Designing a minibinder for an Ltp family lipoprotein

The starting design is a helical minibinder of 78 residues that lays its third helix across the target, an Ltp family lipoprotein from Teredinibacter turnerae. Every structure and outcome here is computed, so however plausible the effects sound, none has been measured.

Target sequence: MKLFRVICVIRKPSLYGFSIHYLKSSIFLATFFICGCIESAPLTETQANAVKSAKLYLGQQGISRAGLIYRLSSELGEGFTLSDATTAVESLNVNWNRQAAESAREYLSVGHFSCSKLIKKLTAYPAEGFTLSEASYGAKQAGVCN

Starting binder: MSAREFRDALNNPEEREKLKKKFSPEDLSKLIHYLDIYRSAYGDDDDDDDDDGEKKKAKEEAEKKLEEMIDALEKKAA

Along helix 3, the binder's Glu26, Ser29 and His33 meet a largely polar stretch of the target that includes Gln60, Gln61, Arg71 and Glu106. Farther along, binder residues Tyr34, Ile37, Ser40, Ala41 and Tyr42 cover the target's Tyr107, Val110, Phe113 and Lys121. Off to one side, the binder's Leu10 and Arg16 rest against target Leu76. Each variant is made from the best design so far, the current lead, and compared with it.

Would K30D make the binder better?

Prediction: Probably not; it looks worse. Binder Lys30, on helix 3, only grazes the target's Gln60 and Gln61. With aspartate there, the complex cannot be modelled reliably. So light a contact explains little, though a short, negatively charged side chain may be unwelcome here.

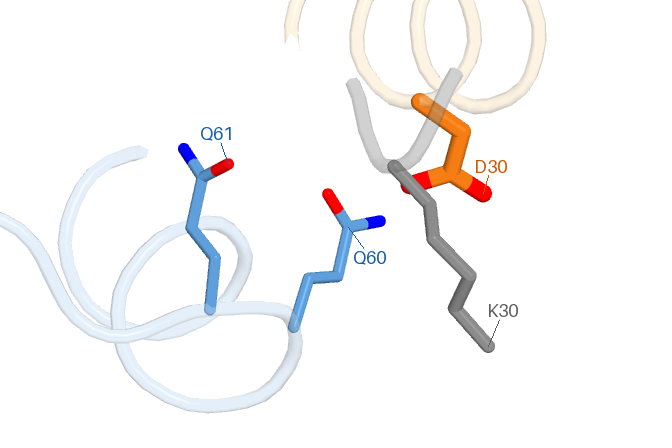
K30D beside target Gln60 and Gln61, with the old side chain in gray, the new one in orange and target residues in blue. The close-ups each come from a single predicted structure, whose polar contacts are dashed; only those that persist from model to model count as bonds in the text.

In which direction does D50L shift affinity for the target?

Prediction: Neither; affinity is likely about the same. Position 50 lies in an acidic binder loop, and neither aspartate nor leucine keeps up a contact with the target. Elsewhere, binder Ser29 loses its hydrogen bond to target Gln61, at no apparent cost. The starting design remains the current lead.

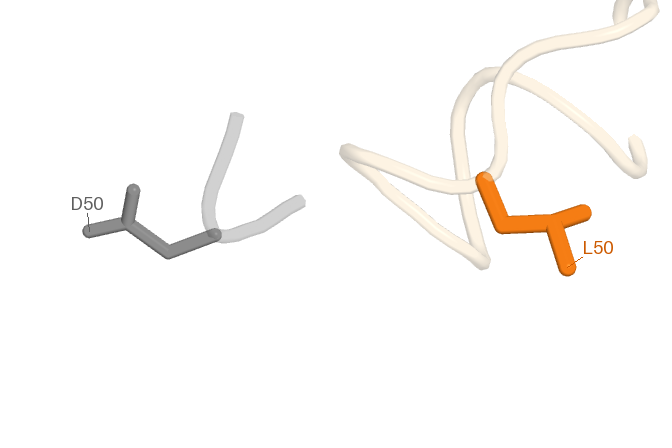
D50L, with the old binder laid onto the new pose and no target residue near enough to draw.

What is the consequence of K20L for target engagement?

Prediction: Probably weaker engagement. Lys20, on binder helix 2, brushes the target loop at Glu75 and Gly77, while the leucine variant has no dependable placement. A flexible, positive side chain may suit this acidic loop better than a hydrophobic one.

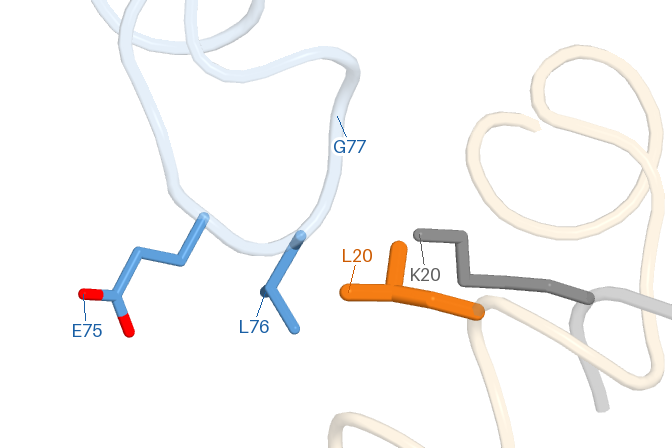
K20L next to target Glu75, Leu76 and Gly77.

What happens to binding in the K30R+D36E+Y42F variant?

Prediction: It likely stays put. On helix 3, Arg30 leans more fully on target Gln60 than lysine did, and Glu36 makes a salt bridge to target Arg71, where aspartate had no steady partner. Phe42 still touches target Val110 but, lacking tyrosine's hydroxyl, gives up the hydrogen bond to its backbone; the contact with Gly111 goes too. Gains and losses may cancel, or each may be minor. The set is not kept.

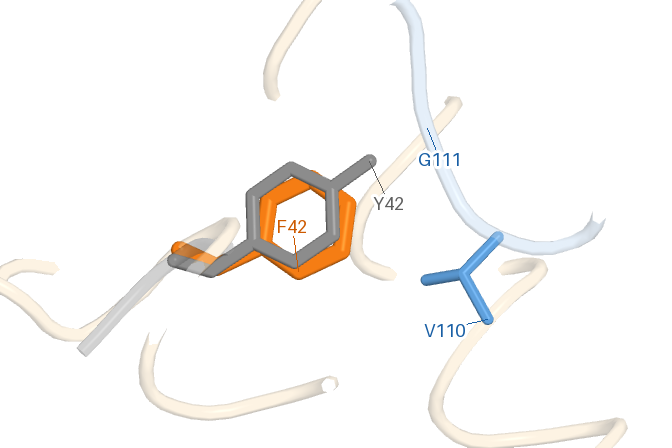
Y42F near target Val110 and Gly111.

Would I37V make the binder better?

Prediction: Probably not; it looks worse. Binder Ile37 sits in the middle of the interface, against the target's Glu106, Tyr107 and Val110. Valine is just one carbon smaller, yet the variant's position on the target becomes uncertain. That suggests a close fit that the shorter side chain cannot fill.

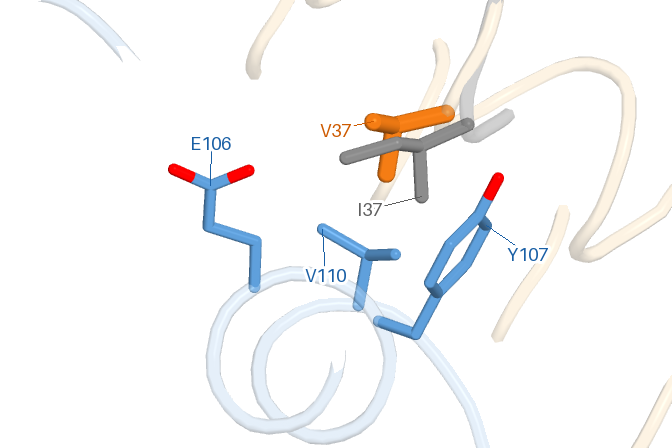
I37V among target Glu106, Tyr107 and Val110.

Which way does S40A+Y42F+D50L move affinity?

Prediction: Upward; affinity likely rises. Binder Ala40 keeps serine's contacts with target Tyr107 and Lys121 and adds Phe113, although its backbone hydrogen bond to Lys121 disappears. Phe42 retains only the packing against Val110, Leu50 stays clear of the target, and binder Glu17 comes close to the like-charged target Glu75. A nonpolar methyl group plausibly suits the two aromatic rings, but S40A is not tested alone, so the credit belongs to the set. All three replacements enter the current lead.

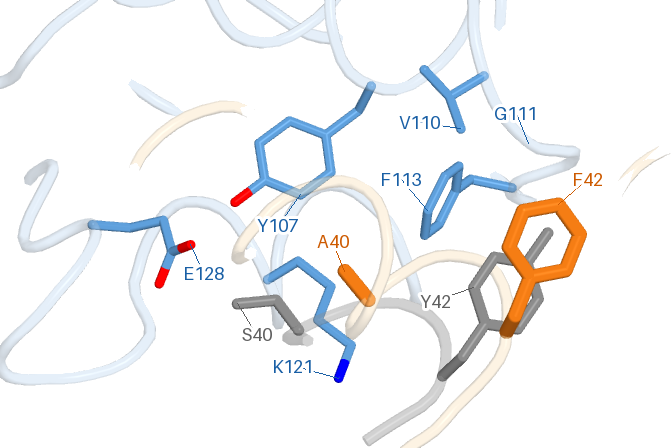
S40A and Y42F with target residues including Tyr107, Val110, Phe113 and Lys121.

How does R16E affect target engagement?

Prediction: Probably weaker engagement. Arg16, on binder helix 2, forms a salt bridge with target Glu75 and lies against Leu76. No trustworthy arrangement emerges for the variant, but glutamate would presumably turn that attraction into repulsion.

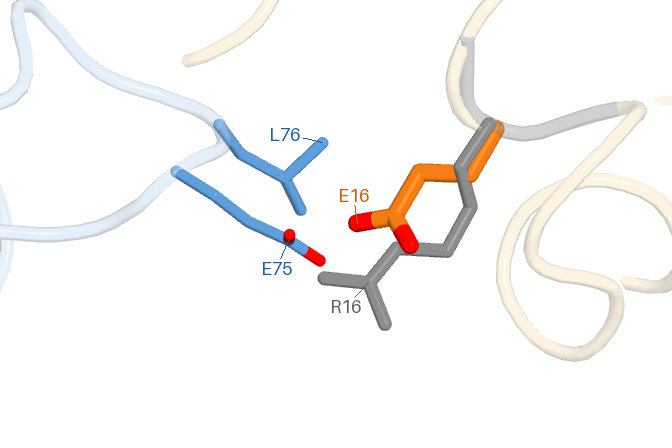
R16E by target Glu75 and Leu76, with the variant laid onto the earlier design's pose.

What happens to binding in the L28W variant?

Prediction: It likely goes down. In the current lead, Leu28 of helix 3 nestles against target Leu76, a natural hydrophobic pairing. Tryptophan leaves the binding mode unresolved, perhaps because its double ring is too bulky for the space.

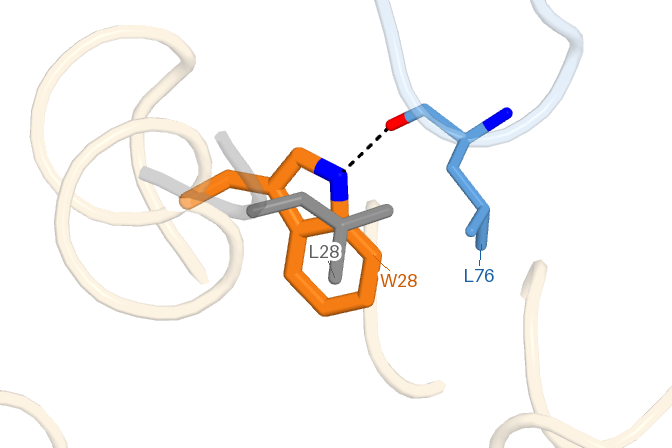
L28W beside target Leu76.

Would L10K+E26Q+I37T make the binder better?

Prediction: Probably not; it looks worse. Leu10, on helix 1, now only skims target Leu76. Binder Glu26 touches target Leu56 and hydrogen-bonds through its backbone to Gln60, but sits near the like-charged Glu78. Glutamine removes that charge, while threonine puts a smaller, polar group into Ile37's contact with Glu106, Tyr107 and Val110. The variant cannot be placed with confidence. Given the valine result, I37T is a suspect, though the three effects cannot be separated.

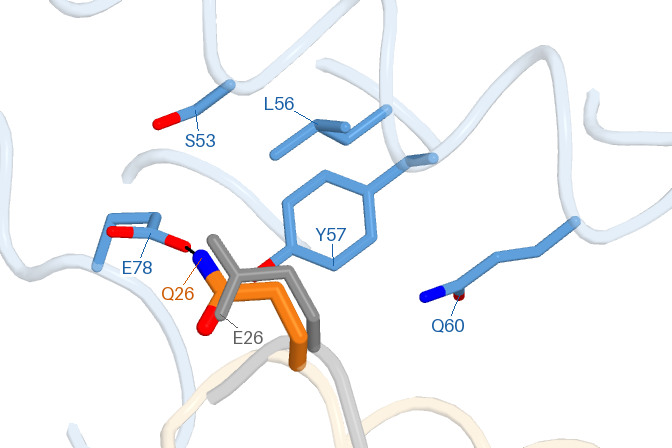
E26Q with target Ser53, Leu56, Tyr57, Gln60 and Glu78.

In which direction does R16F+K30F+Y34R shift affinity?

Prediction: Downward; affinity likely drops sharply. Phenylalanine cannot reproduce Arg16's salt bridge to target Glu75. Binder Lys30, which in this lead rests on Gln60 and bonds to it through the backbone, becomes a rigid ring, and Tyr34 gives way to a charged group beside the target's hydrophobic Val110. Any of these could hurt, and the modelled complex is too uncertain to say which.

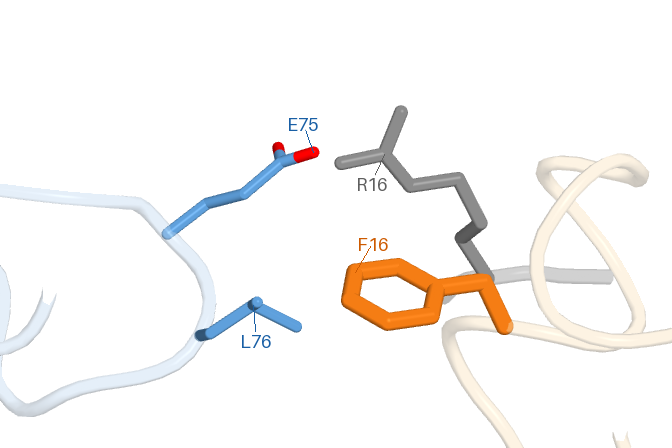
R16F near target Glu75 and Leu76.

What does H33Y+Y34S+I37L mean for target engagement?

Prediction: Probably weaker engagement. These replacements all alter the central face of helix 3. His33 lies against target Gln61 and hydrogen-bonds to Glu106, a fit the longer tyrosine may not match. Serine offers Val110 much less surface than Tyr34 does, and leucine has Ile37's size but branches differently. With no reliable placement for the variant, the blame stays shared.

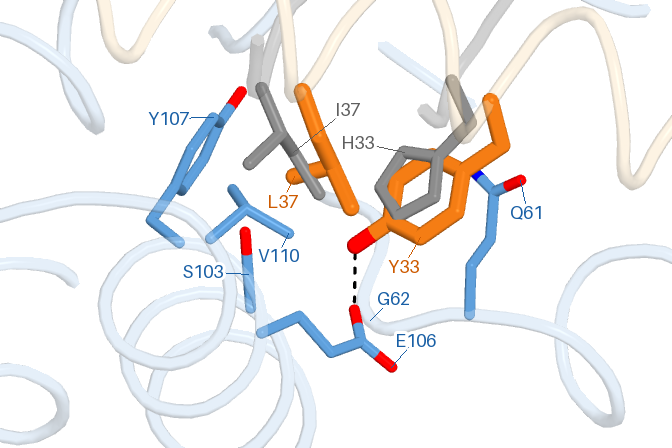
H33Y and I37L facing target residues including Gln61, Glu106, Tyr107 and Val110.

What happens to binding in the R16Y+K30Q+H33K variant?

Prediction: It likely goes down a long way. The binder loses the positive charges at 16 and 30, next to target Glu75 and Gln60 respectively, along with the histidine ring between Gln61 and Glu106. Lysine at 33 could in principle pair with Glu106, but no convincing complex appears, and no single replacement can be held responsible.

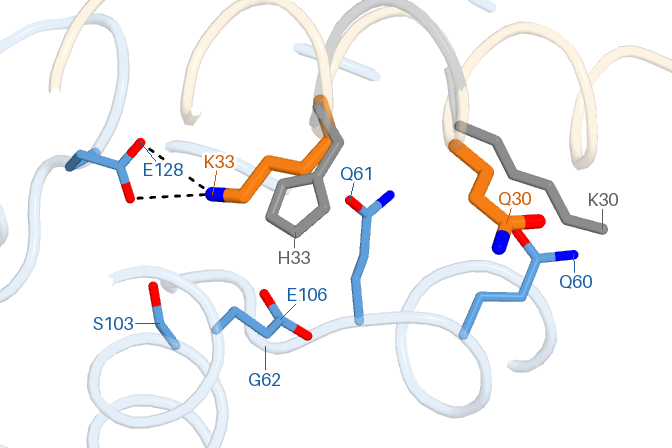
H33K and K30Q with target residues including Gln60, Gln61 and Glu106.

Would E26P make the binder better?

Prediction: Probably, yes. Proline preserves both the contact with target Leu56 and the backbone hydrogen bond to Gln60, while removing the negative charge near Glu78. Position 26 is in the first turn of helix 3, where proline is well tolerated and can steady the backbone. Less repulsion and more rigidity may both help, even though binder Lys30 eases away from Gln60. E26P joins the current lead.

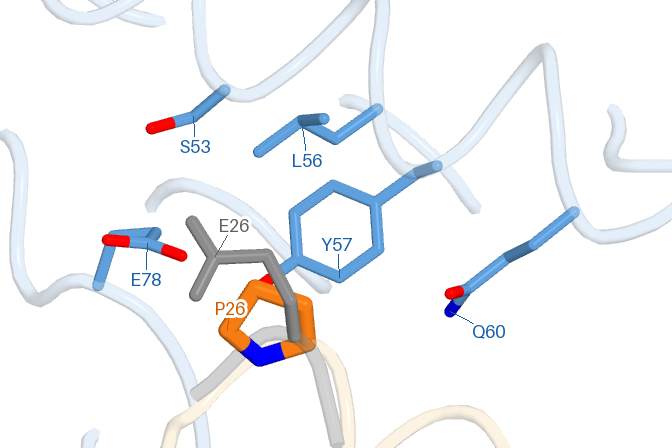
E26P with target Ser53, Leu56, Tyr57, Gln60 and Glu78.

Which way does K30E move affinity?

Prediction: Downward; affinity likely drops. Lysine and glutamate both make only glancing contact with target Gln60, so the contacts do not explain the loss. Together with the aspartate result, it suggests that negative charge at binder position 30 is unfavorable, possibly because the binder is already very acidic.

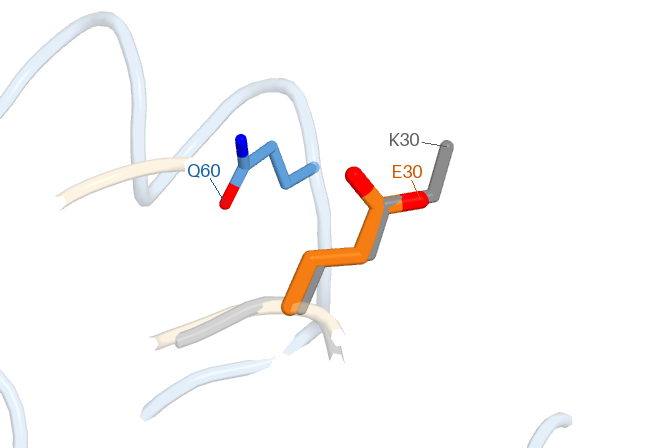
K30E beside target Gln60.

What is the consequence of I37V for engagement in the lead that carries Pro26?

Prediction: Probably much weaker engagement. Binder Ile37 still spans target Glu106, Tyr107 and Val110, and shortening it again leaves the complex poorly defined. The improvements elsewhere apparently cannot make up for a looser fit at the center.

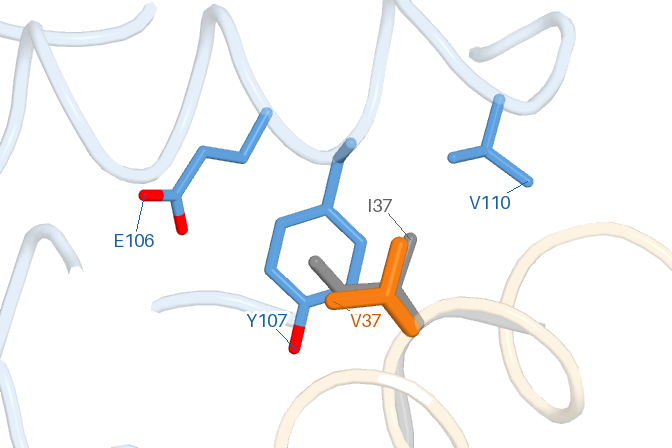
I37V against target Glu106, Tyr107 and Val110.

What happens to binding in the R16Y+P26E+F42R variant?

Prediction: It likely goes down steeply. In this lead, binder Arg16 rests on target Leu76 without the salt bridge, Pro26 meets Leu56 and Gln60, and Phe42 just grazes Val110. The variant undoes the favorable proline replacement and brings a charge to the edge of the hydrophobic patch. Its placement is uncertain, and the loss cannot be divided among the three changes.

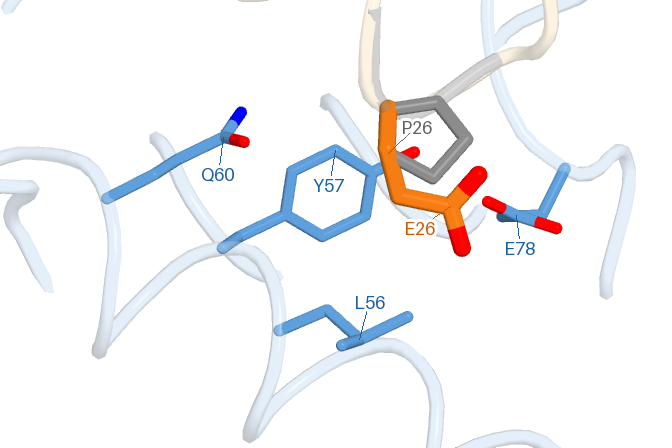
P26E near target Leu56, Tyr57, Gln60 and Glu78, with the variant laid onto the earlier design's pose.

Would K30M make the binder better?

Prediction: Probably not; it looks unchanged. Methionine settles against target Gln60 more closely than lysine does, with no clear benefit, and is not kept. Binder position 30 therefore seems not to need a positive charge, as a long, neutral side chain serves about as well.

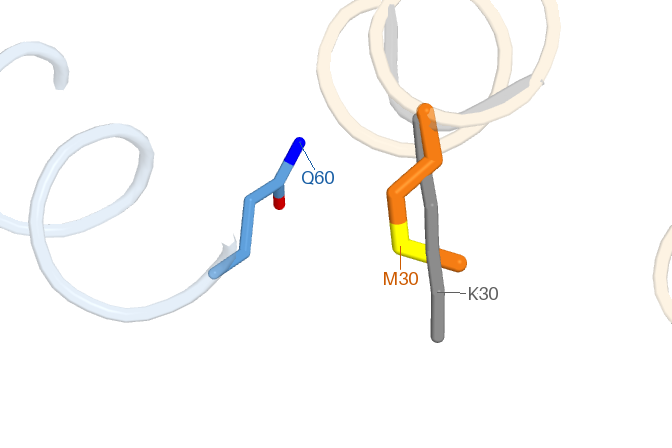
K30M beside target Gln60.

In which direction does K65Q shift affinity?

Prediction: Upward; affinity likely rises a great deal. Lys65, on binder helix 4, has no lasting contact with the target, and glutamine only brushes Ser109. Meanwhile, on helix 3, Asp27 gains a hydrogen bond to target Gln60, Lys30 returns to rest on it, and Tyr34 reaches Glu106, while Pro26 loses its backbone bond to Gln60. The new contact at 65 hardly accounts for so large a gain, so an indirect effect on how the binder sits is plausible. K65Q is kept.

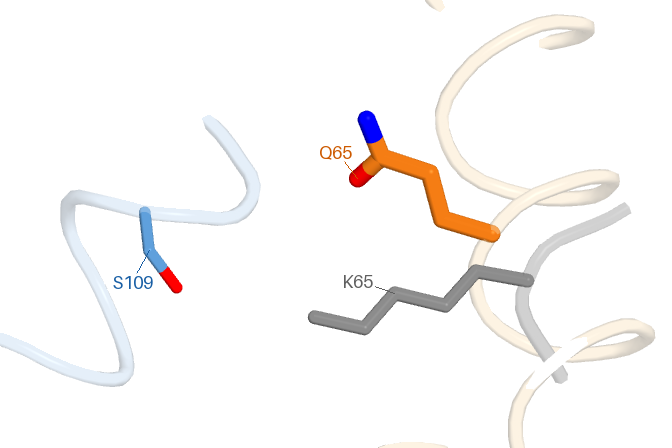
K65Q near target Ser109.

This variant is the best design overall. It carries E26P+S40A+Y42F+D50L+K65Q, has a confidently modelled interface, and is predicted to bind far better than the starting design.

Final binder: MSAREFRDALNNPEEREKLKKKFSPPDLSKLIHYLDIYRAAFGDDDDDDLDDGEKKKAKEEAEKQLEEMIDALEKKAA

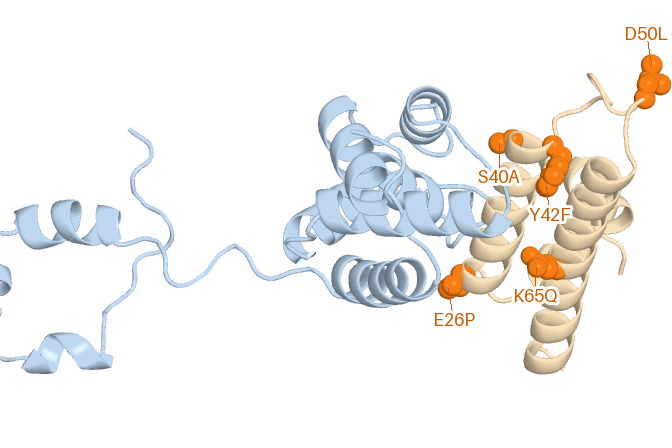
The whole final complex, with the target in pale blue, the binder in pale orange and side chains that differ from the start as orange spheres.

What does this target want from a binder?

The predictions favor a helix with isoleucine at binder position 37, fitted against target Glu106, Tyr107 and Val110, and with Tyr34 alongside. Small nonpolar residues at 40 and 41 appear to suit target Phe113. On the polar stretch, the best design uses Asp27, Ser29 and His33 to hydrogen-bond with target Gln60, Gln61, Arg71 and Glu106. Proline is preferred to glutamate at 26, near target Leu56 and Glu78. By the target loop holding Glu75 and Leu76, the models favor long, basic side chains at 16 and 20 and leucine at 28. At the margin, glutamine is preferred to lysine at 65.

The predictions argue against shrinking Ile37, placing acidic residues at 16 or 30, putting leucine at 20 and crowding position 28 with tryptophan. Replacements at 33 and 34 also call for caution, although they are tested only in combination.